# Shaping a minibinder for a DUF4352 protein

Our target is a DUF4352 domain-containing protein from an uncultured Acetatifactor species.

Target sequence: MKIPRSYEEPQEETKDKYHVGDTWENKTLRMTYTSCYEFTEYNQYNAPADGNKIICAEFEFENIGSSDTTVMYTDFHGYADGYEVNQSYAPDGTGMDFSVKMSAGRKGTGKVAFEVPEGAQEIEIEFSPNFWTSENVIFVYE

Starting binder: MSLDERVVELADRVIEIAEKSGGFLGLSDEQIEELIREARSLLKEANPNIDPEIFDRFVEELEKLMRKGAEPKRFGALLPAQAEWLMRQ

This is the structural model for those sequences.
């Protein structure tokens, strides 16, 4: 294959996909994708349906802007093989944090969880920081 | 009854009401509004000092599940998780 590394980059118009260890930022928020894993310590109230599993992703946030910033669980959307999947609401935030509020210069951490089919091959987590822009960030579950 | 128990009781009651109505889409606007008022009250009791922006978004997500006709069990999972998180703040 003579051009494998350039074969994918020119196809995407505006978005890169981010992998564990990668950092994304805009003018006000810096995000580092710190880990992802299968969550198996669920209880009877939040167990996945038969044939599904729960995956988690963890992030560090830094407010690099000049005013308060809040990241909420509702800013994230999950996809499995192109189909949107439901968030999982683990107790006490072991698989999910509902809100991270940071004053200027402060840092925080957060987790999000999704219920996906056990056989899913391509799982992606989309972060949408600002409804005023089409700024969507894709994190790859691997 | 403790707050934890009242939250679970409401979640269970909302699931039962929705299932008897053929899902959330079978509820009237007035029924949805009444159930959301109850949920709002319990969440406020869980943390009276919570940031109003965060509180309002929590309540909006519960209402969204009902008005979009989500499976009732999702409401039943979300409300107790929100309350538990609020009590820890």
């Amino acid at each position: 294959m003579k051009i494998p590394r350039s074969y994918e980059e020119p196809q995407e118009e505006t978005k890169d996909k981010y992998h564990v260890g990668d950092t994304w930022e805009n003018k006000t928020l810096r995000m580092t994708y710190t880990s992802c894993y299968e969550f198996t310590e669920y209880n009877q109230y939040n167990a996945p349906a038969d044939g599904n599993k729960i995956i988690c992703a963890e992030f560090e946030f830094e407010n690099i802007g000049s005013s308060d910033t809040t990241v909420m669980y509702t800013d994230f959307h999950g996809y499995a093989d192109g189909y949107e999947v439901n968030q999982s609401y683990a107790p006490d935030g072991t698989g999910m944090d509902f809100s991270v509020k940071m004053s200027a210069g402060r840092k925080g951490t957060g987790k999000v969880a999704f219920e996906v089919p056990e056989g899913a091959q391509e799982i992606e987590i989309e972060f949408s920081p600002n409804f005023w822009t089409s700024e969507n960030v894709i994190f790859v579950y691997e | 009854m403790s707050l934890d128990e009242r939250v679970v009781e409401l979640a269970d009651r909302v699931i039962e009401i929705a299932e008897k109505s053929g899902g959330f889409l079978g509820l009237s606007d007035e029924q949805i509004e009444e159930l959301i008022r109850e949920a709002r009250s319990l969440l406020k009791e869980a943390n009276p000092n919570i940031d109003p922006e965060i509180f309002d978004r929590f309540v909006e997500e519960l209402e969204k599940l009902m008005r979009k006709g989500a499976e009732p069990k999702r409401f039943g999972a979300l409300l107790p998780a929100q309350a538990e998180w609020l009590m820890r703040q």

Every structure and binding outcome here is computed, and nothing has been measured.

## Round 1: V8H

Should the binder carry V8H, its predicted affinity for the target rises. In the binder's first helix, valine makes no lasting contact with the target. Histidine lies against the target's loop residue Y45 and hydrogen-bonds to it, as suits a polar ring meeting a tyrosine. That probably outweighs a lost salt bridge between binder R57 and target D75. This design becomes our baseline.

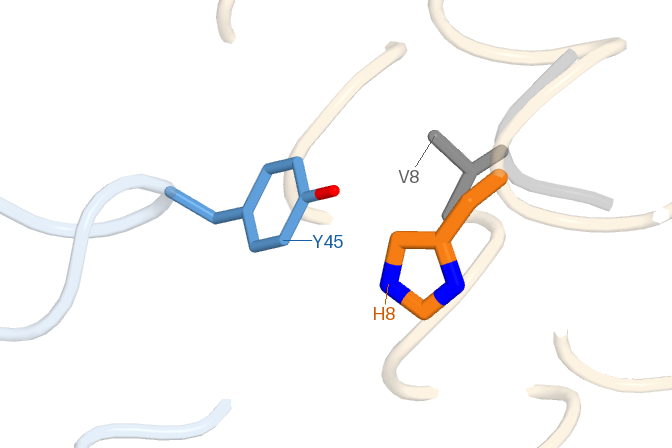
V8H beside target Y45, with the old side chain in gray, the new one in orange and the target in blue. Dashes in these pictures mark polar contacts in a single prediction; the text counts only contacts that most of the models share.

## Round 2: F58I

The predicted verdict on F58I is reduced binding. From the binder's third helix, phenylalanine rests against target M72, Y73 and F98, while isoleucine only grazes M72. Binder H8 and A77 also slip off target Y45 and Y89, respectively. Both side chains are hydrophobic, so the patch seems to need the ring's breadth. We keep F58.

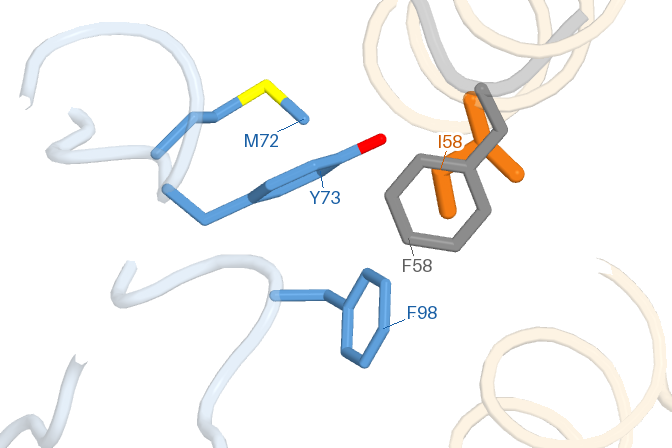
F58I with target M72, Y73 and F98.

## Round 3: A77V

A77V makes binding much weaker in the prediction. This alanine, in the binder's fourth helix, nestles against target Y45 and Y89. Valine keeps Y89 but meets target N46 in place of Y45. A branched side chain may be too bulky to fit by the tyrosines, so alanine stays.

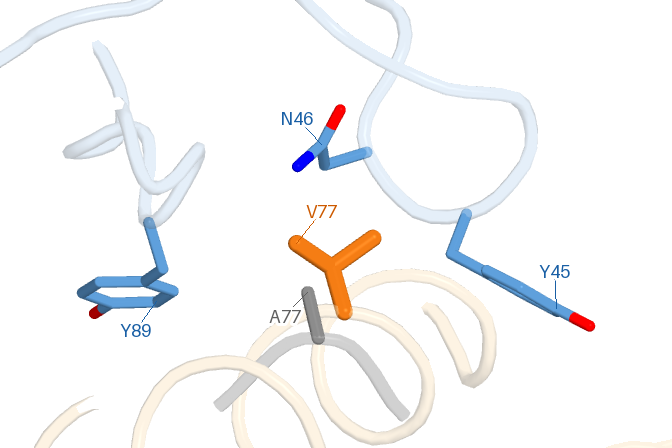
A77V with target Y45, N46 and Y89.

## Round 4: R74E

A note on R74E: predicted binding goes down. Arginine, also in the binder's fourth helix, hydrogen-bonds to target N86 and Y89 and lies along N86. Glutamate hardly reaches either, and binder A77 loses target Y89. Being shorter and unable to donate hydrogen bonds, glutamate is probably a poor partner for this loop. We keep R74.

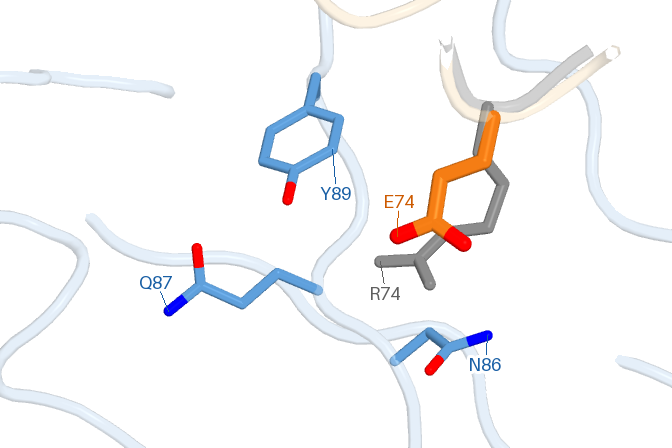
R74E with target N86, Q87 and Y89.

## Round 5: L78F

If L78F is introduced, the computed verdict for binding is severe impairment. Leucine in the binder's fourth helix fits against target Y89 and F98. With phenylalanine, the binder cannot be placed reliably, so we have no new contacts to read. The larger, rigid ring may crowd this spot. L78 remains.

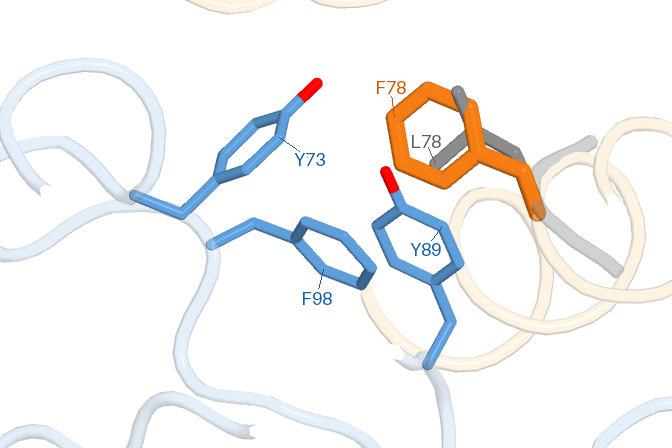
L78F with target Y73, Y89 and F98.

## Round 6: G76A/M87K

With G76A/M87K, the binder is expected to bind far less tightly. Both positions lie in its fourth helix, where G76 just brushes target Y45 and M87 has no regular partner on the target. The variant yields no trustworthy complex. An added methyl could crowd the fit, or a new charge could unsettle the binder, but we cannot separate the two. Neither replacement is kept.

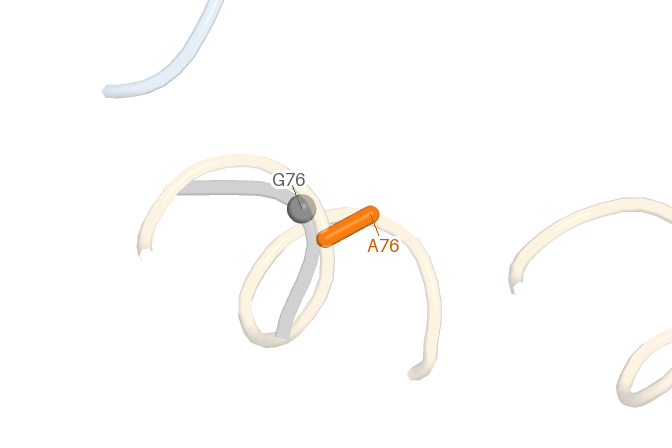
G76A, with the variant laid onto the earlier design's pose and no target residue near enough to draw.

## Round 7: H8Q

Should the binder carry H8Q, its modelled affinity falls. Histidine's hydrogen bond and ring contact with target Y45 both disappear, and binder A77 loses target Y89. Glutamine can form hydrogen bonds, yet like the original valine it finds no lasting partner. That suggests the ring matters, and we keep H8.

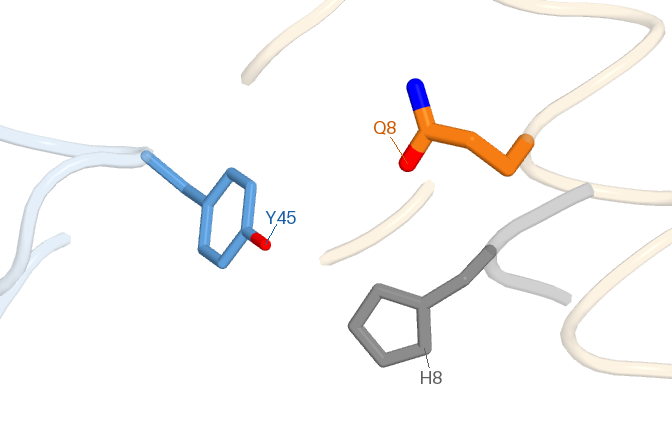
H8Q beside target Y45.

## Round 8: L65N

The computed verdict on L65N is reduced binding. Leucine in the binder's third helix only skims target Y89, and asparagine loses even that. Binder R57 regains its salt bridge to target D75, while binder R74 trades its hydrogen bond to target N86 for one to the backbone of target Q87. Binder H8 and A77 pull away from target Y45 and Y89, respectively. Such scattered changes suggest that leucine supports the binding face from behind, so it stays.

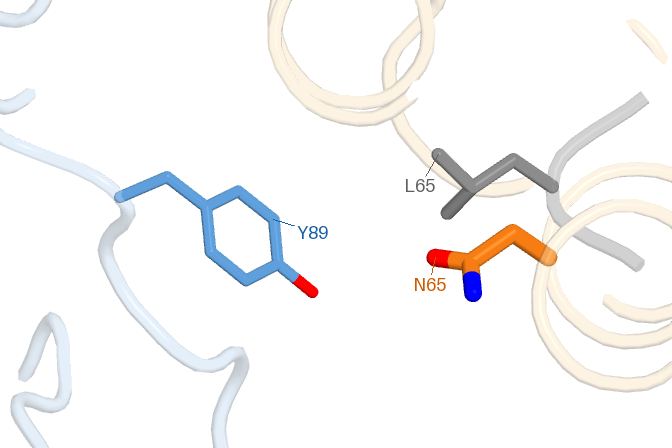
L65N near target Y89.

## Round 9: H8E/R74Q

H8E/R74Q makes predicted binding much weaker. The binder gives up the histidine that holds target Y45 and the arginine that holds target N86 and Y89, and no dependable arrangement emerges. Each position has already suffered from a different replacement, so both may contribute, though we cannot divide the blame. The baseline stands.

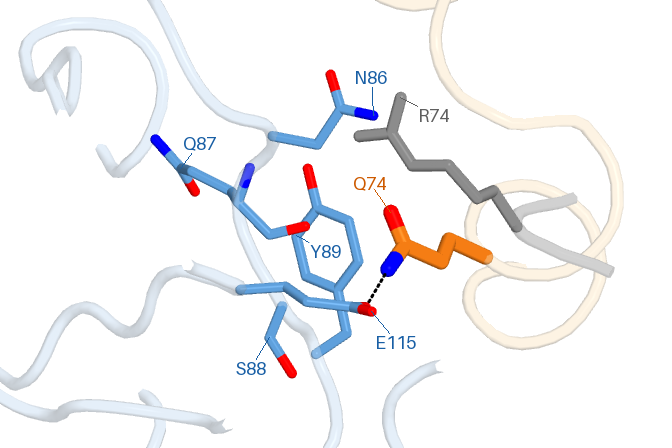
R74Q with target N86, Q87, S88, Y89 and E115.

## Round 10: E16A/Q82L

A note on E16A/Q82L: predicted binding goes up sharply. Position 16, in the binder's first helix, stays clear of the target with either residue. In the fourth helix, Q82 hydrogen-bonds to target Y73 and leans on target F98, while leucine keeps only F98. Binder A77 also loses target Y89.

The contacts alone don't explain the gain. Leucine may suit the aromatic surface better than a polar amide, and alanine may steady its helix, but neither is tested alone. Both enter the baseline.

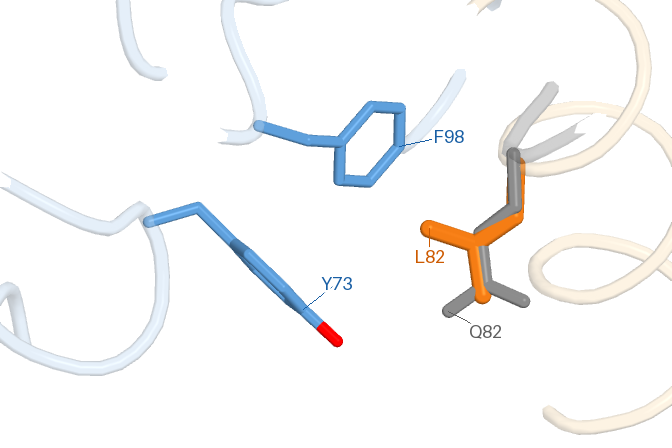
Q82L with target Y73 and F98.

## Round 11: L10F

If L10F is introduced, the predicted verdict for binding is essentially no change. Neither side chain engages the target from this spot in the binder's first helix, so the ring appears to be tolerated without adding anything. We stay with leucine.

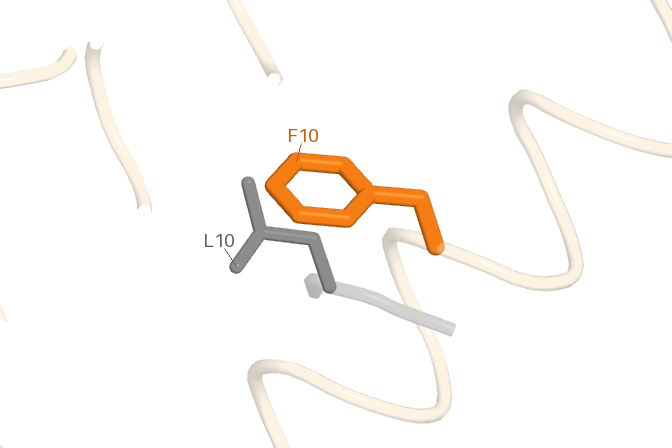
L10F, with no target residue near enough to draw.

## Round 12: W85L

With W85L, the binder is expected to bind far less tightly. Tryptophan, late in the binder's fourth helix, covers target F98 and S99. With leucine, the placement of the whole binder becomes uncertain. The smaller side chain probably cannot replace that broad, flat surface, so we keep W85.

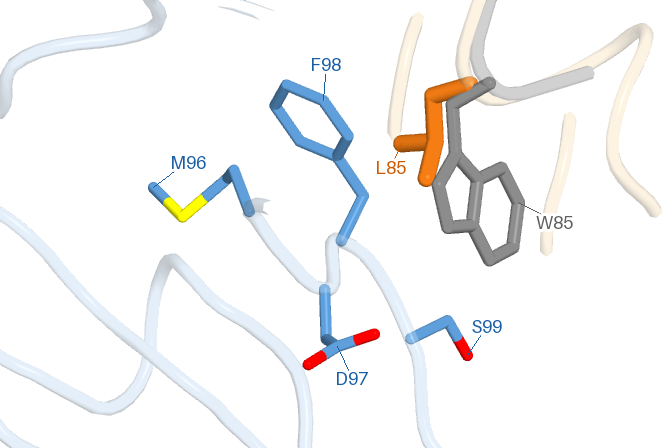
W85L, with the variant laid onto the earlier design's pose, beside target M96, D97, F98 and S99.

## Round 13: L35F

Should the binder carry L35F, its predicted affinity holds about steady. This position, in the binder's second helix, makes no lasting target contact before or after, which is presumably why the extra bulk matters so little. The baseline is unchanged.

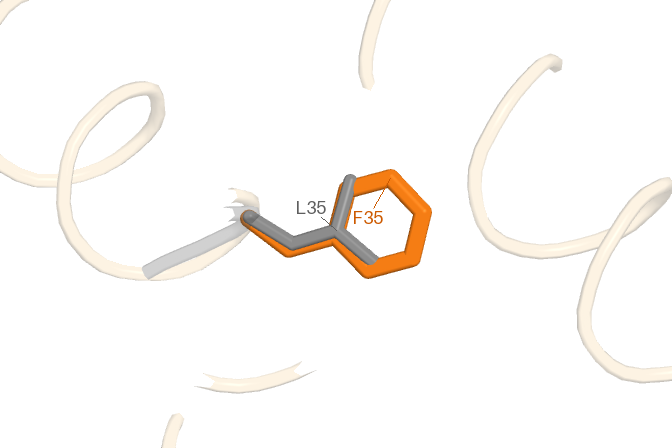
L35F, with the old binder laid onto the new pose and no target residue near enough to draw.

## Round 14: L82T

The modelled verdict on L82T is greatly reduced binding. The binder's leucine sits against target F98, which the shorter, more polar threonine scarcely reaches. Glutamine does reach F98, so length appears to matter here, probably along with hydrophobic surface. We keep L82, though its share of the gain in round 10 remains unknown.

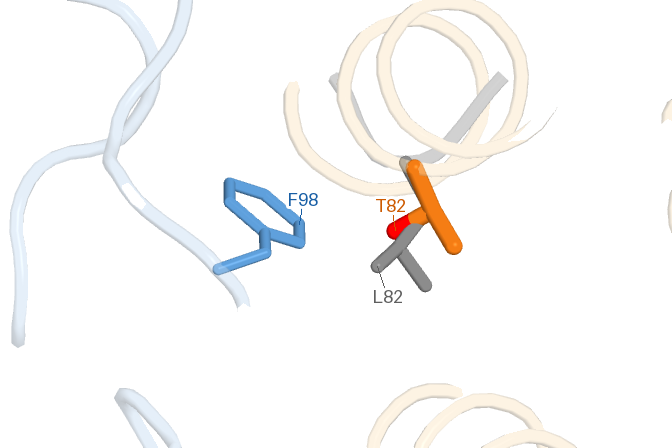
L82T beside target F98.

## Round 15: P80V

P80V makes binding stronger in the prediction. Proline in the binder's fourth helix has no consistent target contact, whereas valine settles against target Y45. The binder's first helix joins in, with A11 and I15 touching Y45 and D12 hydrogen-bonding to it. Valine also restores a backbone hydrogen-bond donor, which may help the helices close around the tyrosine. V80 joins the baseline.

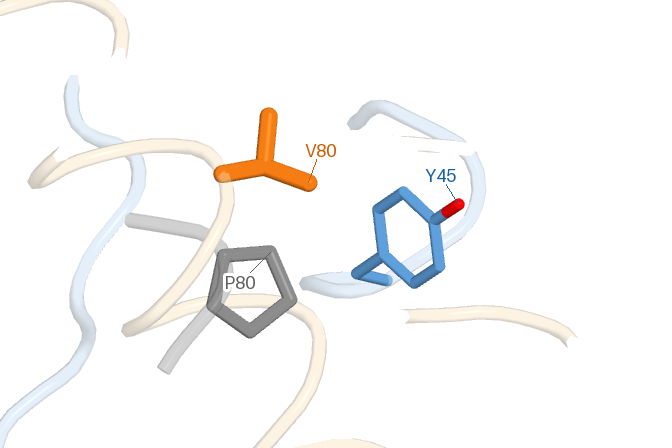
P80V beside target Y45.

## Round 16: W85L

A note on W85L, now alongside V80: predicted binding goes down. Where the binder's tryptophan spans target F98 and S99, leucine holds only F98. The loss is milder than in round 12, perhaps because the fuller grip on target Y45 keeps the binder in place. Tryptophan stays.

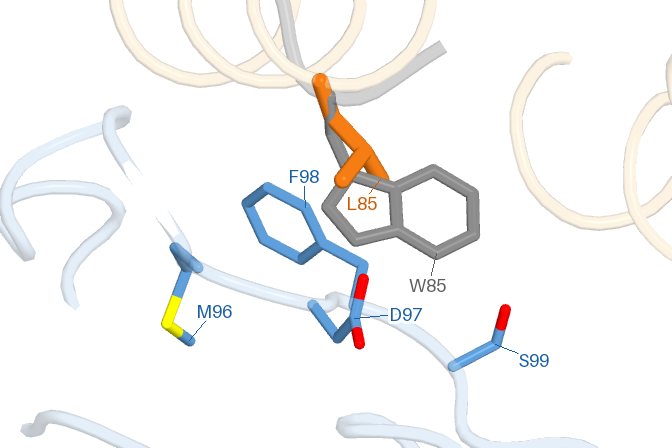
W85L with target M96, D97, F98 and S99.

## Round 17: R74L

If R74L is introduced, the computed verdict for binding is severe impairment. Leucine rests against target Y89, but arginine's hydrogen bonds to target N86 and Y89 are gone. Together with the glutamate result, this suggests that the loop needs a long hydrogen-bond donor. We keep R74.

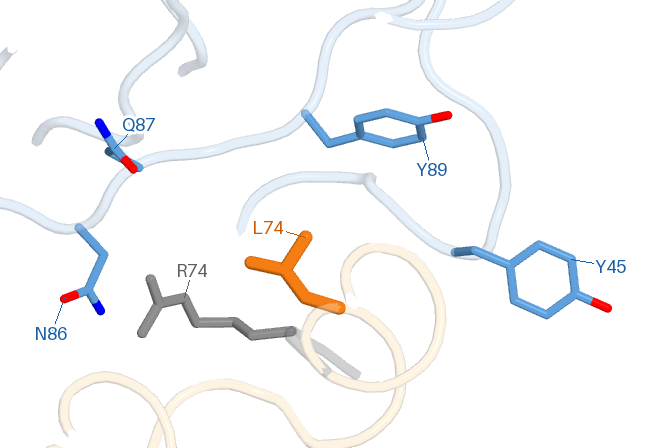
R74L with target Y45, N86, Q87 and Y89.

## What this target wants

Our best design comes from round 15 and carries V8H/E16A/P80V/Q82L. It is predicted to bind far better than the start, with a confidently modelled interface.

Final binder: MSLDERVHELADRVIAIAEKSGGFLGLSDEQIEELIREARSLLKEANPNIDPEIFDRFVEELEKLMRKGAEPKRFGALLVALAEWLMRQ

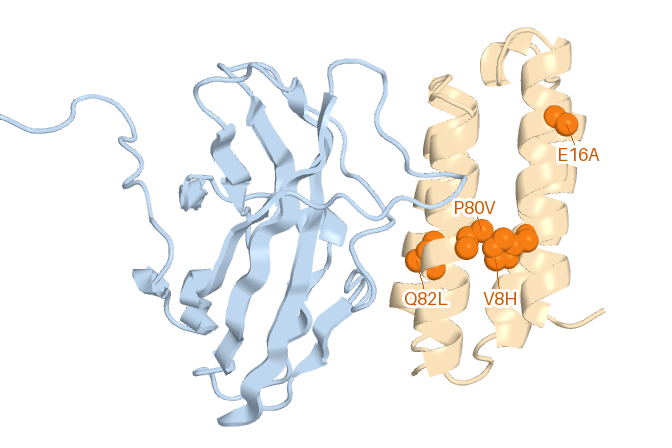
The final complex, with the target in pale blue, the binder in pale orange and the side chains that differ from the start as orange spheres.

The predictions favor a closely fitted hydrophobic surface around target F98. On the binder, that means broad aromatics at F58 and W85 and leucines at 78 and 82. Shrinking 58, 82 or 85 is disfavored, as is a ring at 78.

They also favor surrounding target Y45, with the binder's polar ring at H8, valine at 80 and small alanine at 77, joined by A11, D12 and I15. At target N86 and Y89, they favor the reach and hydrogen bonds of binder R74, with hydrophobic L65 nearby. The salt bridge from binder D51 to target K101 appears in both the starting and final models, but is never tested.

So avoid bulk at binder position 77, asparagine at 65, an acidic or purely hydrophobic residue at 74, and the pair G76A/M87K. Rings away from the interface, at binder positions 10 and 35, bring no predicted benefit.